Client: The site on this putative NTP binding protein, which contains a STAS domain, mixes oily side chains with lysines and a glutamate across helices and loops. How does a nanobody cover the oily parts without stranding the charges?

The target sequence is: MSGLNIIDKGAGHYLVEGDLTFATIDKQTVKSLSFLTAYKEITLDLGQVRNTDSAGLALMIEWIKYCRAKRTLLRFSNVPKQLLSMARLSGFDQDAHFAVHLG

The starting nanobody is: QVQLVESGGGLVRPGGSLRLSCAASGSISSIRITGWYRQAPGKQRELVARIFSSGITNYADSVKGRFTISRDNAKNAVYLQMNSLKPEDTAVYYCNAIAWDDDPSEYWGQGTQVTVSS

Co-folded model of the target and the binder:
């Protein structure tokens, strides 16, 4: 049973829930990209992410790169402080996708 | 398309070290994630370590602190430095790459045997 779900809430809004971690981010997760081109503007709501780690950050960065290449406008909402802390430590605190949440 | 060639496997005593190499060729600019998996006899293939295009690395708990994955972009190669090897690290090690061109594609090397034994 997967501990990570990405749920289509309609109109380009997706809810990410569960664990966004090494254990839940398997090959199928990293290959599942079709939701990022379903709309021209995508918002990923992270408000129901329970646990995350550096694998979660790495996947978010790959999603950013993919969306940039496909010209999809990607936004994150309700980003957990744990992820924002990791983004700062990894040198991504100036990237707009994270910077808007850091102030 | 991407081709992956592993090297560096062999026989080593417990506590020893090996460095595995994975050289990538072909349409390598689309590679986003490179990693090492291993499969011991009678067991499922498991993820050991991976490195994302961002440089972020992940490790299985069983190898943290002992193994280090790294990348040399000039040589289009990914390495797994394996230190403090244990008999339970004995397995065939496979290089894996996930590329994002139009669709995600997955590539595997042929594998290299690592044997840790007295």
């Amino acid at each position: 049973m997967s501990g990570l779900n990405i749920i289509d809430k309609g109109a380009g809004h997706y809810l990410v829930e569960g664990d966004l971690t090494f254990a839940t981010i398997d090959k199928q997760t990293v290959k599942s990209l079709s939701f990022l081109t379903a709309y021209k503007e995508i918002t990923l709501d992270l408000g129901q992410v329970r646990n995350t780690d550096s694998a979660g950050l790495a996947l978010m960065i790959e999603w950013i790169k993919y969306c940039r290449a496909k010209r999809t406008l990607l936004r994150f909402s309700n980003v957990p402080k744990q992820l924002l802390s990791m983004a700062r430590l990894s040198g991504f605190d100036q990237d707009a996708h994270f910077a808007v949440h850091l102030g | 398309q991407v081709q992956l060639v592993e090297s560096g496997g062999g026989l080593v005593r417990p506590g020893g070290s090996l460095r595995l190499s994975c050289a990538a060729s072909g349409s390598i600019s689309s590679i986003r994630i490179t990693g090492w998996y291993r499969q011991a006899p009678g067991k499922q293939r498991e993820l050991v370590a991976r490195i994302f295009s961002s440089g972020i690395t992940n490790y299985a708990d069983s190898v943290k602190g002992r193994f280090t994955i790294s990348r040399d972009n000039a040589k289009n190669a990914v390495y797994l430095q394996m230190n403090s090897l244990k008999p339970e690290d004995t397995a065939v090690y496979y290089c894996n790459a996930i590329a994002w061109d139009d669709d995600p594609s997955e590539y595997w090397g042929q594998g290299t045997q690592v044997t840790v034994s007295s």

Consultant: Burying nonpolar surface generally pays, while burying a charge without a partner costs. All structures and binding outcomes here come from computation, not measurement. Numbering runs sequentially along each chain rather than by an antibody scheme. Changes are always to the binder, and each step is compared with the baseline, the best design so far.

Client: Take serine 54 to arginine with asparagine 58 to aspartate, in CDR2. The binder's Ser54 grazes target Ile61, Glu62, Lys65 and Phe92. Its Asn58 lies against target Phe22 and Ala55 and hydrogen-bonds to the target's own Ser54.

Consultant: The pair is predicted to weaken binding greatly and is dropped. No reliable pose emerges, so new contacts are unknown. Either new charge might be hard to accommodate beside nonpolar surface.

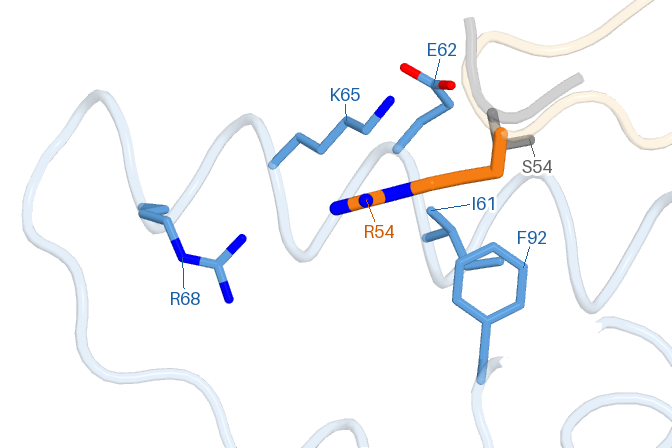
Serine 54 to arginine, overlaid on the baseline pose near target Ile61, Glu62 and Lys65, with the old side chain gray, the new one orange and target residues blue. Here and below, any dashes link polar atoms that lie close in one sampled model; only those that persist from model to model count as bonds in the text.

Client: What about phenylalanine 52 to leucine? This CDR2 ring rests on target Ala58 and Glu62.

Consultant: It ranks far worse, with no trustworthy pose, so Phe52 stays. Leucine is also hydrophobic, which suggests that the ring's size or flatness matters.

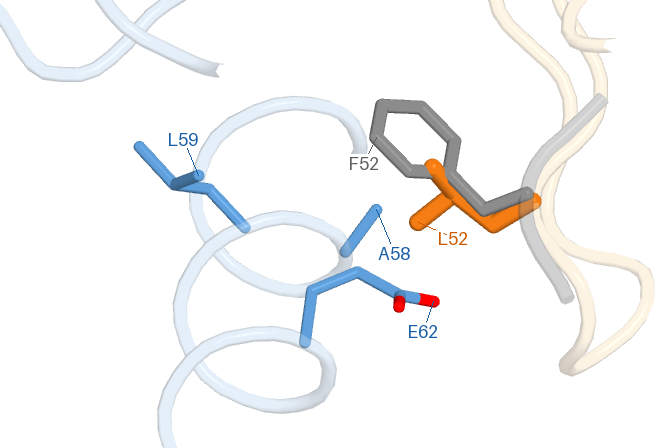
Phenylalanine 52 to leucine, overlaid on the baseline pose near target Ala58, Leu59 and Glu62.

Client: And isoleucine 28 to threonine with proline 104 to valine? Ile28, in CDR1, has no lasting target contact, while Pro104, in CDR3, meets target Lys31 and Leu33.

Consultant: Computed binding goes up, and both changes enter the baseline. Thr28 stays off the target and Val104 keeps proline's partners. Elsewhere, binder Trp100 reaches target Leu59 and Trp63, and the backbone of binder Ser54 hydrogen-bonds to target Glu62. Removing proline may let CDR3 settle differently, but the credit cannot be divided.

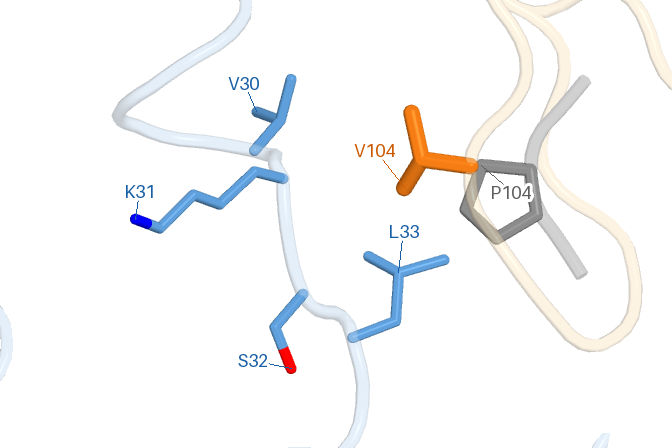
Proline 104 to valine beside target Lys31 and Leu33.

Client: How does phenylalanine 52 to glycine fare? It removes the side chain lying on target Ala58 and Glu62.

Consultant: It is predicted to destabilize the complex severely and is set aside. The pose is unresolved, but glycine presumably leaves a gap over the helix and loosens the loop.

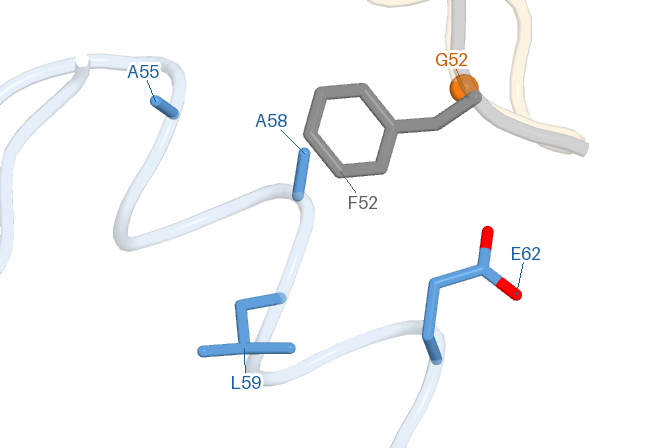
Phenylalanine 52 to glycine, overlaid on the baseline pose near target Ala55, Ala58, Leu59 and Glu62.

Client: Consider isoleucine 56 to threonine with asparagine 58 to alanine. Ile56, in CDR2, covers target Leu57 and Ala58, and Asn58 still meets target Phe22, Ala55 and Ser54.

Consultant: That ranks worse, so the baseline holds. Thr56 keeps only target Ala58, and the new alanine keeps only target Phe22. Lost nonpolar cover and the lost hydrogen bond are both plausible causes.

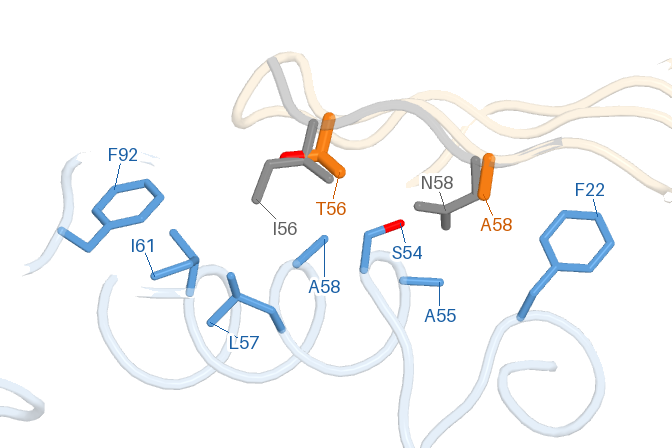
Isoleucine 56 to threonine and asparagine 58 to alanine near target Phe22, Ser54, Leu57 and Ala58.

Client: What of arginine 32 to serine with arginine 50 to leucine? Arg32, in CDR1, forms a salt bridge with target Glu62. Arg50, in CDR2, hydrogen-bonds to the backbone of target Ile25.

Consultant: Computed binding is about level, and neither change is kept. Ser32 hydrogen-bonds to target Glu62, while Leu50 nestles against target Phe22 and Ile25. The new contacts may simply offset the old.

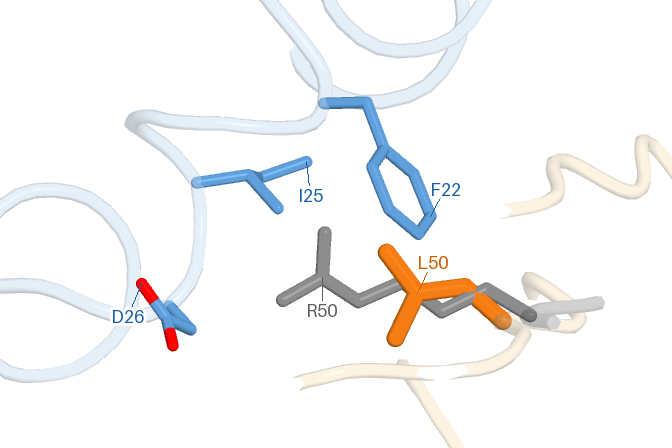
Arginine 50 to leucine beside target Phe22 and Ile25.

Client: Suppose we take phenylalanine 52 to isoleucine with valine 104 to arginine. The ring sits on target Ala58 and Glu62, the valine on target Lys31 and Leu33.

Consultant: Computed binding falls steeply, no dependable pose remains, and the baseline stands. Losing the ring could suffice, given the earlier steps, though arginine might also be repelled by target Lys31.

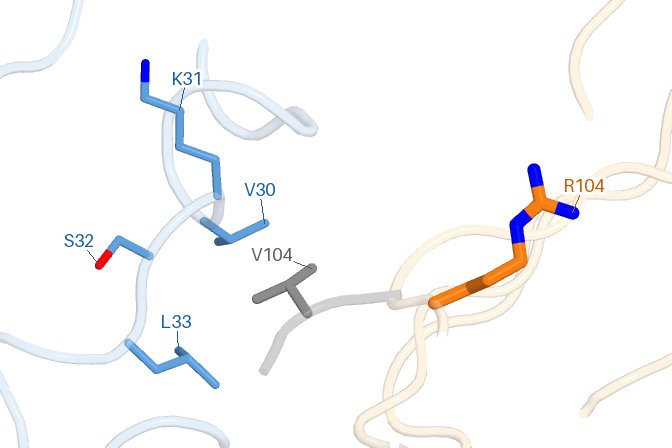
Valine 104 to arginine, overlaid on the baseline pose near target Lys31 and Leu33.

Client: And alanine 99 to proline? That CDR3 alanine makes no consistent contact with the target.

Consultant: This is predicted to stabilize the complex greatly and becomes the baseline. Pro99 also stays off the target, but its surroundings shift. Binder Arg32 hydrogen-bonds to the backbone of target Val30 and touches Leu33, and binder Phe52 reaches target Val30. Binder Trp100 gives up target Leu33 and Leu59. Proline restricts the backbone, so it may hold CDR3 in a favorable shape.

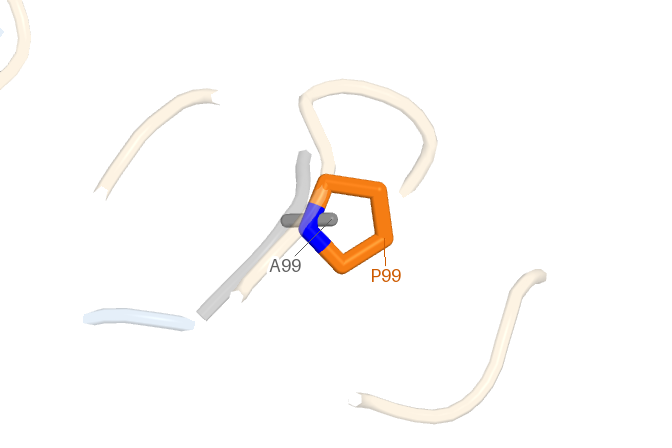
Alanine 99 to proline, with no target residue near enough to draw.

Client: How about phenylalanine 52 to tryptophan with aspartate 101 to tyrosine? Phe52 now touches target Val30, Ala58 and Glu62. Asp101, in CDR3, has no steady partner on the target.

Consultant: The pair is predicted to strengthen binding and is carried forward. Trp52 keeps those contacts and adds target Leu59, while Tyr101 makes no lasting contact. The larger ring probably fills the space better, although an indirect effect of tyrosine cannot be excluded.

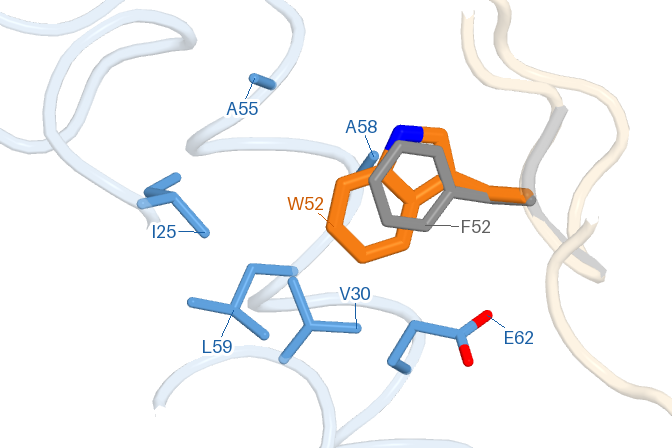
Phenylalanine 52 to tryptophan among target Val30, Ala58, Leu59 and Glu62.

Client: Then serine 54 to leucine with aspartate 103 to methionine? Binder Ser54 only skims the target around Ile61. Asp103, in CDR3, lies against target Lys31, Ser32 and Ser34, hydrogen-bonding to Ser34 and to the backbone of Leu33 and Ser34.

Consultant: Computed binding goes down, and both are discarded. Leu54 touches target Ile61, and Met103 touches target Leu33 and Tyr66. Methionine cannot reproduce the aspartate's hydrogen bonds, a likely cost, though leucine may share the blame.

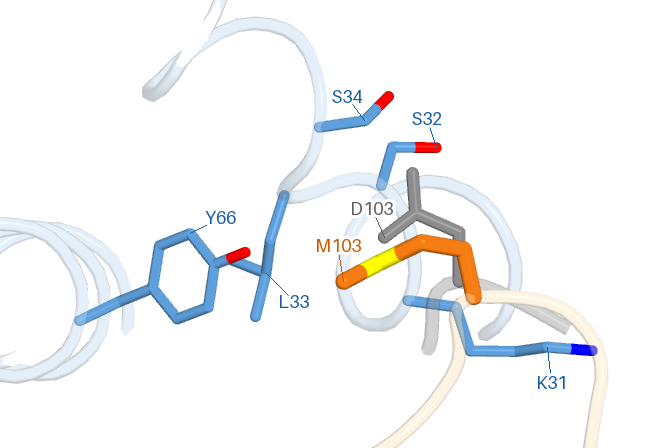
Aspartate 103 to methionine near target Lys31, Leu33, Ser34 and Tyr66.

Client: What happens with valine 104 to glutamate? The valine now hydrogen-bonds to target Lys31 through its backbone.

Consultant: The ranking is essentially unchanged, so valine stays. Glu104 keeps that bond, leans on target Lys31 and hydrogen-bonds to target Gln28 and Ser32. Such bonds may only repay the cost of shedding water, and binder Trp100 loses its recently regained contact with target Leu33.

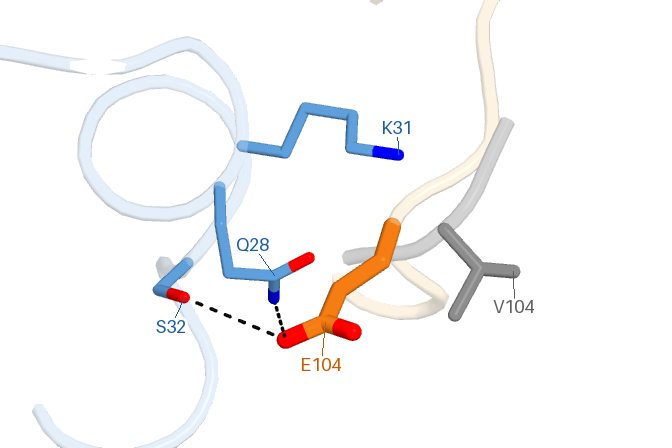
Valine 104 to glutamate beside target Gln28, Lys31 and Ser32.

Client: And serine 54 to aspartate with asparagine 58 to glutamine? The serine brushes target Ile61, Glu62, Lys65 and Phe92. The asparagine touches target Phe22 and Ala55 and bonds to target Ser54.

Consultant: This ranks far worse, yields no credible pose and is not kept. Aspartate could repel target Glu62, or the longer glutamine could overshoot its hydrogen-bond partner.

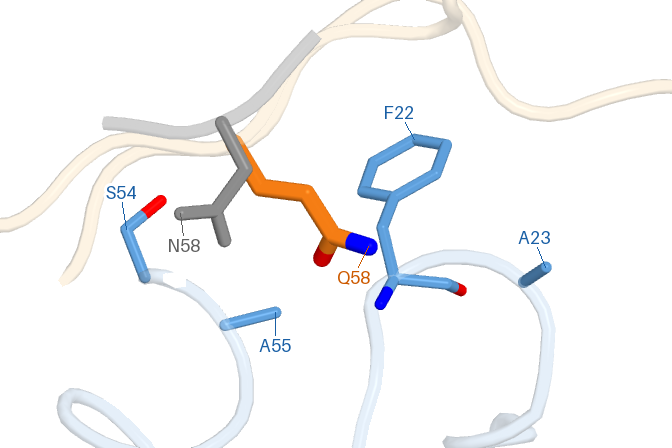
Asparagine 58 to glutamine, overlaid on the baseline pose near target Phe22, Ser54 and Ala55.

Client: Take tryptophan 52 to phenylalanine with tryptophan 100 to phenylalanine. Trp52 spans target Val30, Ala58, Leu59 and Glu62, while Trp100, in CDR3, rests on target Leu33, Lys65 and Tyr66.

Consultant: They are predicted to weaken binding sharply, so both tryptophans remain. Phe52 loses target Leu59, and Phe100 merely grazes target Tyr66. The smaller rings seem to leave both patches underfilled, though their shares are unknown.

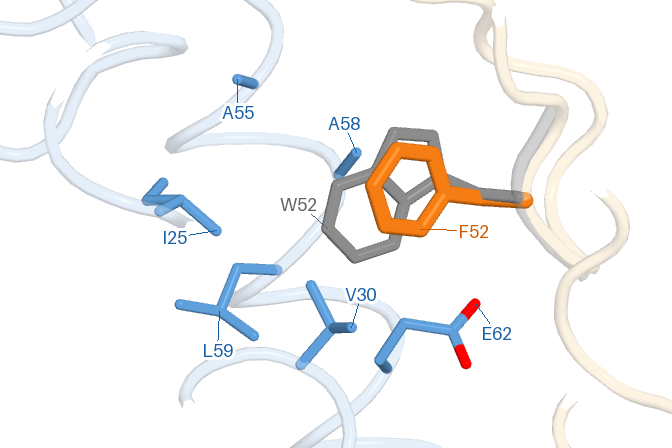
Tryptophan 52 to phenylalanine among target Val30, Ala58, Leu59 and Glu62.

Client: What about serine 54 to asparagine with valine 104 to isoleucine? The serine lightly meets the target near Ile61, and the valine's backbone bonds to target Lys31.

Consultant: Computed binding drops a long way, and the baseline stands. Asn54 touches target Ile61, and Ile104 keeps the backbone bond. Binder Ser53, however, loses its backbone hydrogen bonds to target Glu62 and Lys65. Asparagine may displace its neighbor, but the contacts do not fully explain so large a drop.

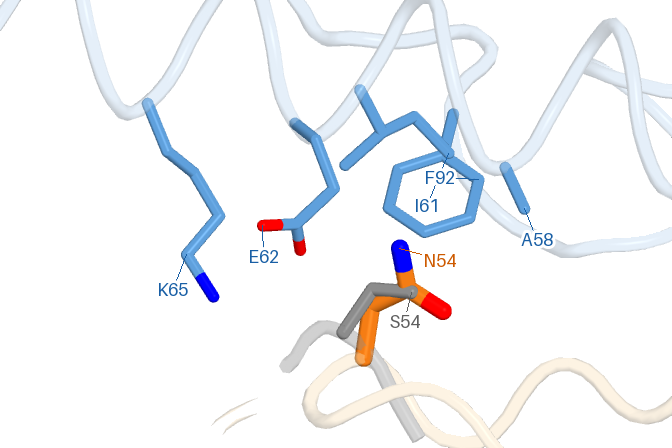
Serine 54 to asparagine near target Ile61, Glu62 and Lys65.

Client: And tryptophan 100 to threonine with glutamate 106 to aspartate? Trp100 covers target Leu33, Lys65 and Tyr66. Glu106, in CDR3, lies against target Lys27 and Lys31 and forms salt bridges with them.

Consultant: The pair is predicted to destabilize the complex and is left behind. Thr100 has no stable target contact, whereas Asp106 preserves the salt bridges. That points toward the missing ring, without isolating it.

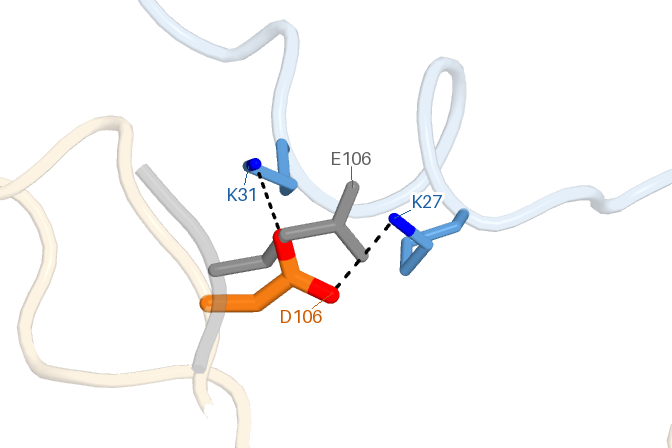
Glutamate 106 to aspartate beside target Lys27 and Lys31.

Client: How does serine 54 to tyrosine do alone? The serine hardly touches target Ile61, Glu62, Lys65 and Phe92.

Consultant: It ranks worse, so serine stays. Tyr54 packs against target Ile61, Lys65 and Phe98, but binder Ser53 loses its hydrogen bonds to target Lys65 and its backbone bond to Glu62. Extra bulk apparently costs more next door than it earns, which fits every replacement tried here.

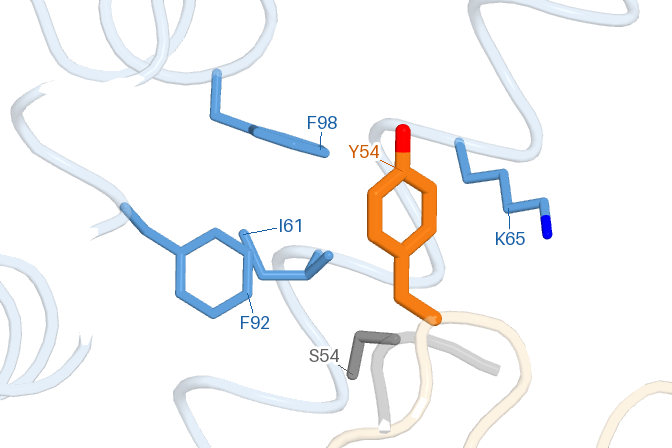
Serine 54 to tyrosine near target Ile61, Lys65 and Phe98.

Client: Which design comes out best overall?

Consultant: It is the one combining isoleucine 28 to threonine, phenylalanine 52 to tryptophan, alanine 99 to proline, aspartate 101 to tyrosine and proline 104 to valine. It ranks far better than the start, with a confidently predicted interface.

Its sequence is: QVQLVESGGGLVRPGGSLRLSCAASGSTSSIRITGWYRQAPGKQRELVARIWSSGITNYADSVKGRFTISRDNAKNAVYLQMNSLKPEDTAVYYCNAIPWYDDVSEYWGQGTQVTVSS

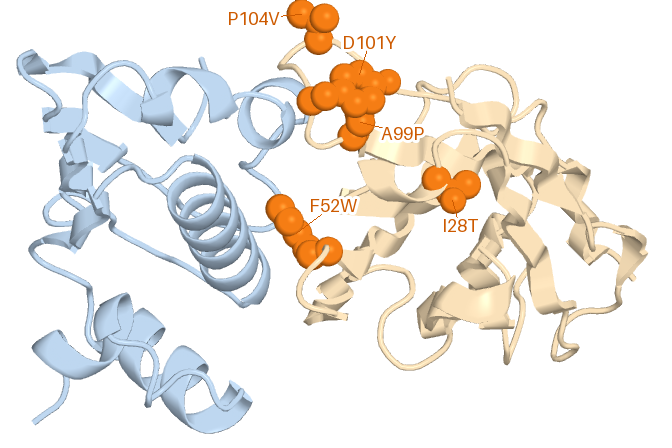
The whole final complex, with the target pale blue, the binder pale orange and side chains that differ from the start as orange spheres.

Client: So what does this target want from a binder?

Consultant: The predictions favor large aromatic side chains at binder positions 52 and 100: Trp52 over target Val30, Ala58 and Leu59, and Trp100 against target Leu33, Lys65 and Tyr66. They also favor proline at binder position 99, probably for loop shape.

Around that core, the favored CDR2 has Ser53 hydrogen-bonding to target Glu62 and Lys65, a small serine at 54, nonpolar Ile56 on target Leu57, and Asn58 bonding to target Ser54. In CDR3, Asp103 bonds to the target around Ser34, and an acid at 106 pairs with target Lys27 and Lys31. Evidence for most of these comes from paired changes or retained contacts, so it is less firm.

Binder positions 32 and 50 accept serine and leucine together, and 104 accepts glutamate. The predictions argue against losing the ring at 52, shrinking 100, enlarging 54, or trading well-placed hydrogen bonds for extra bulk.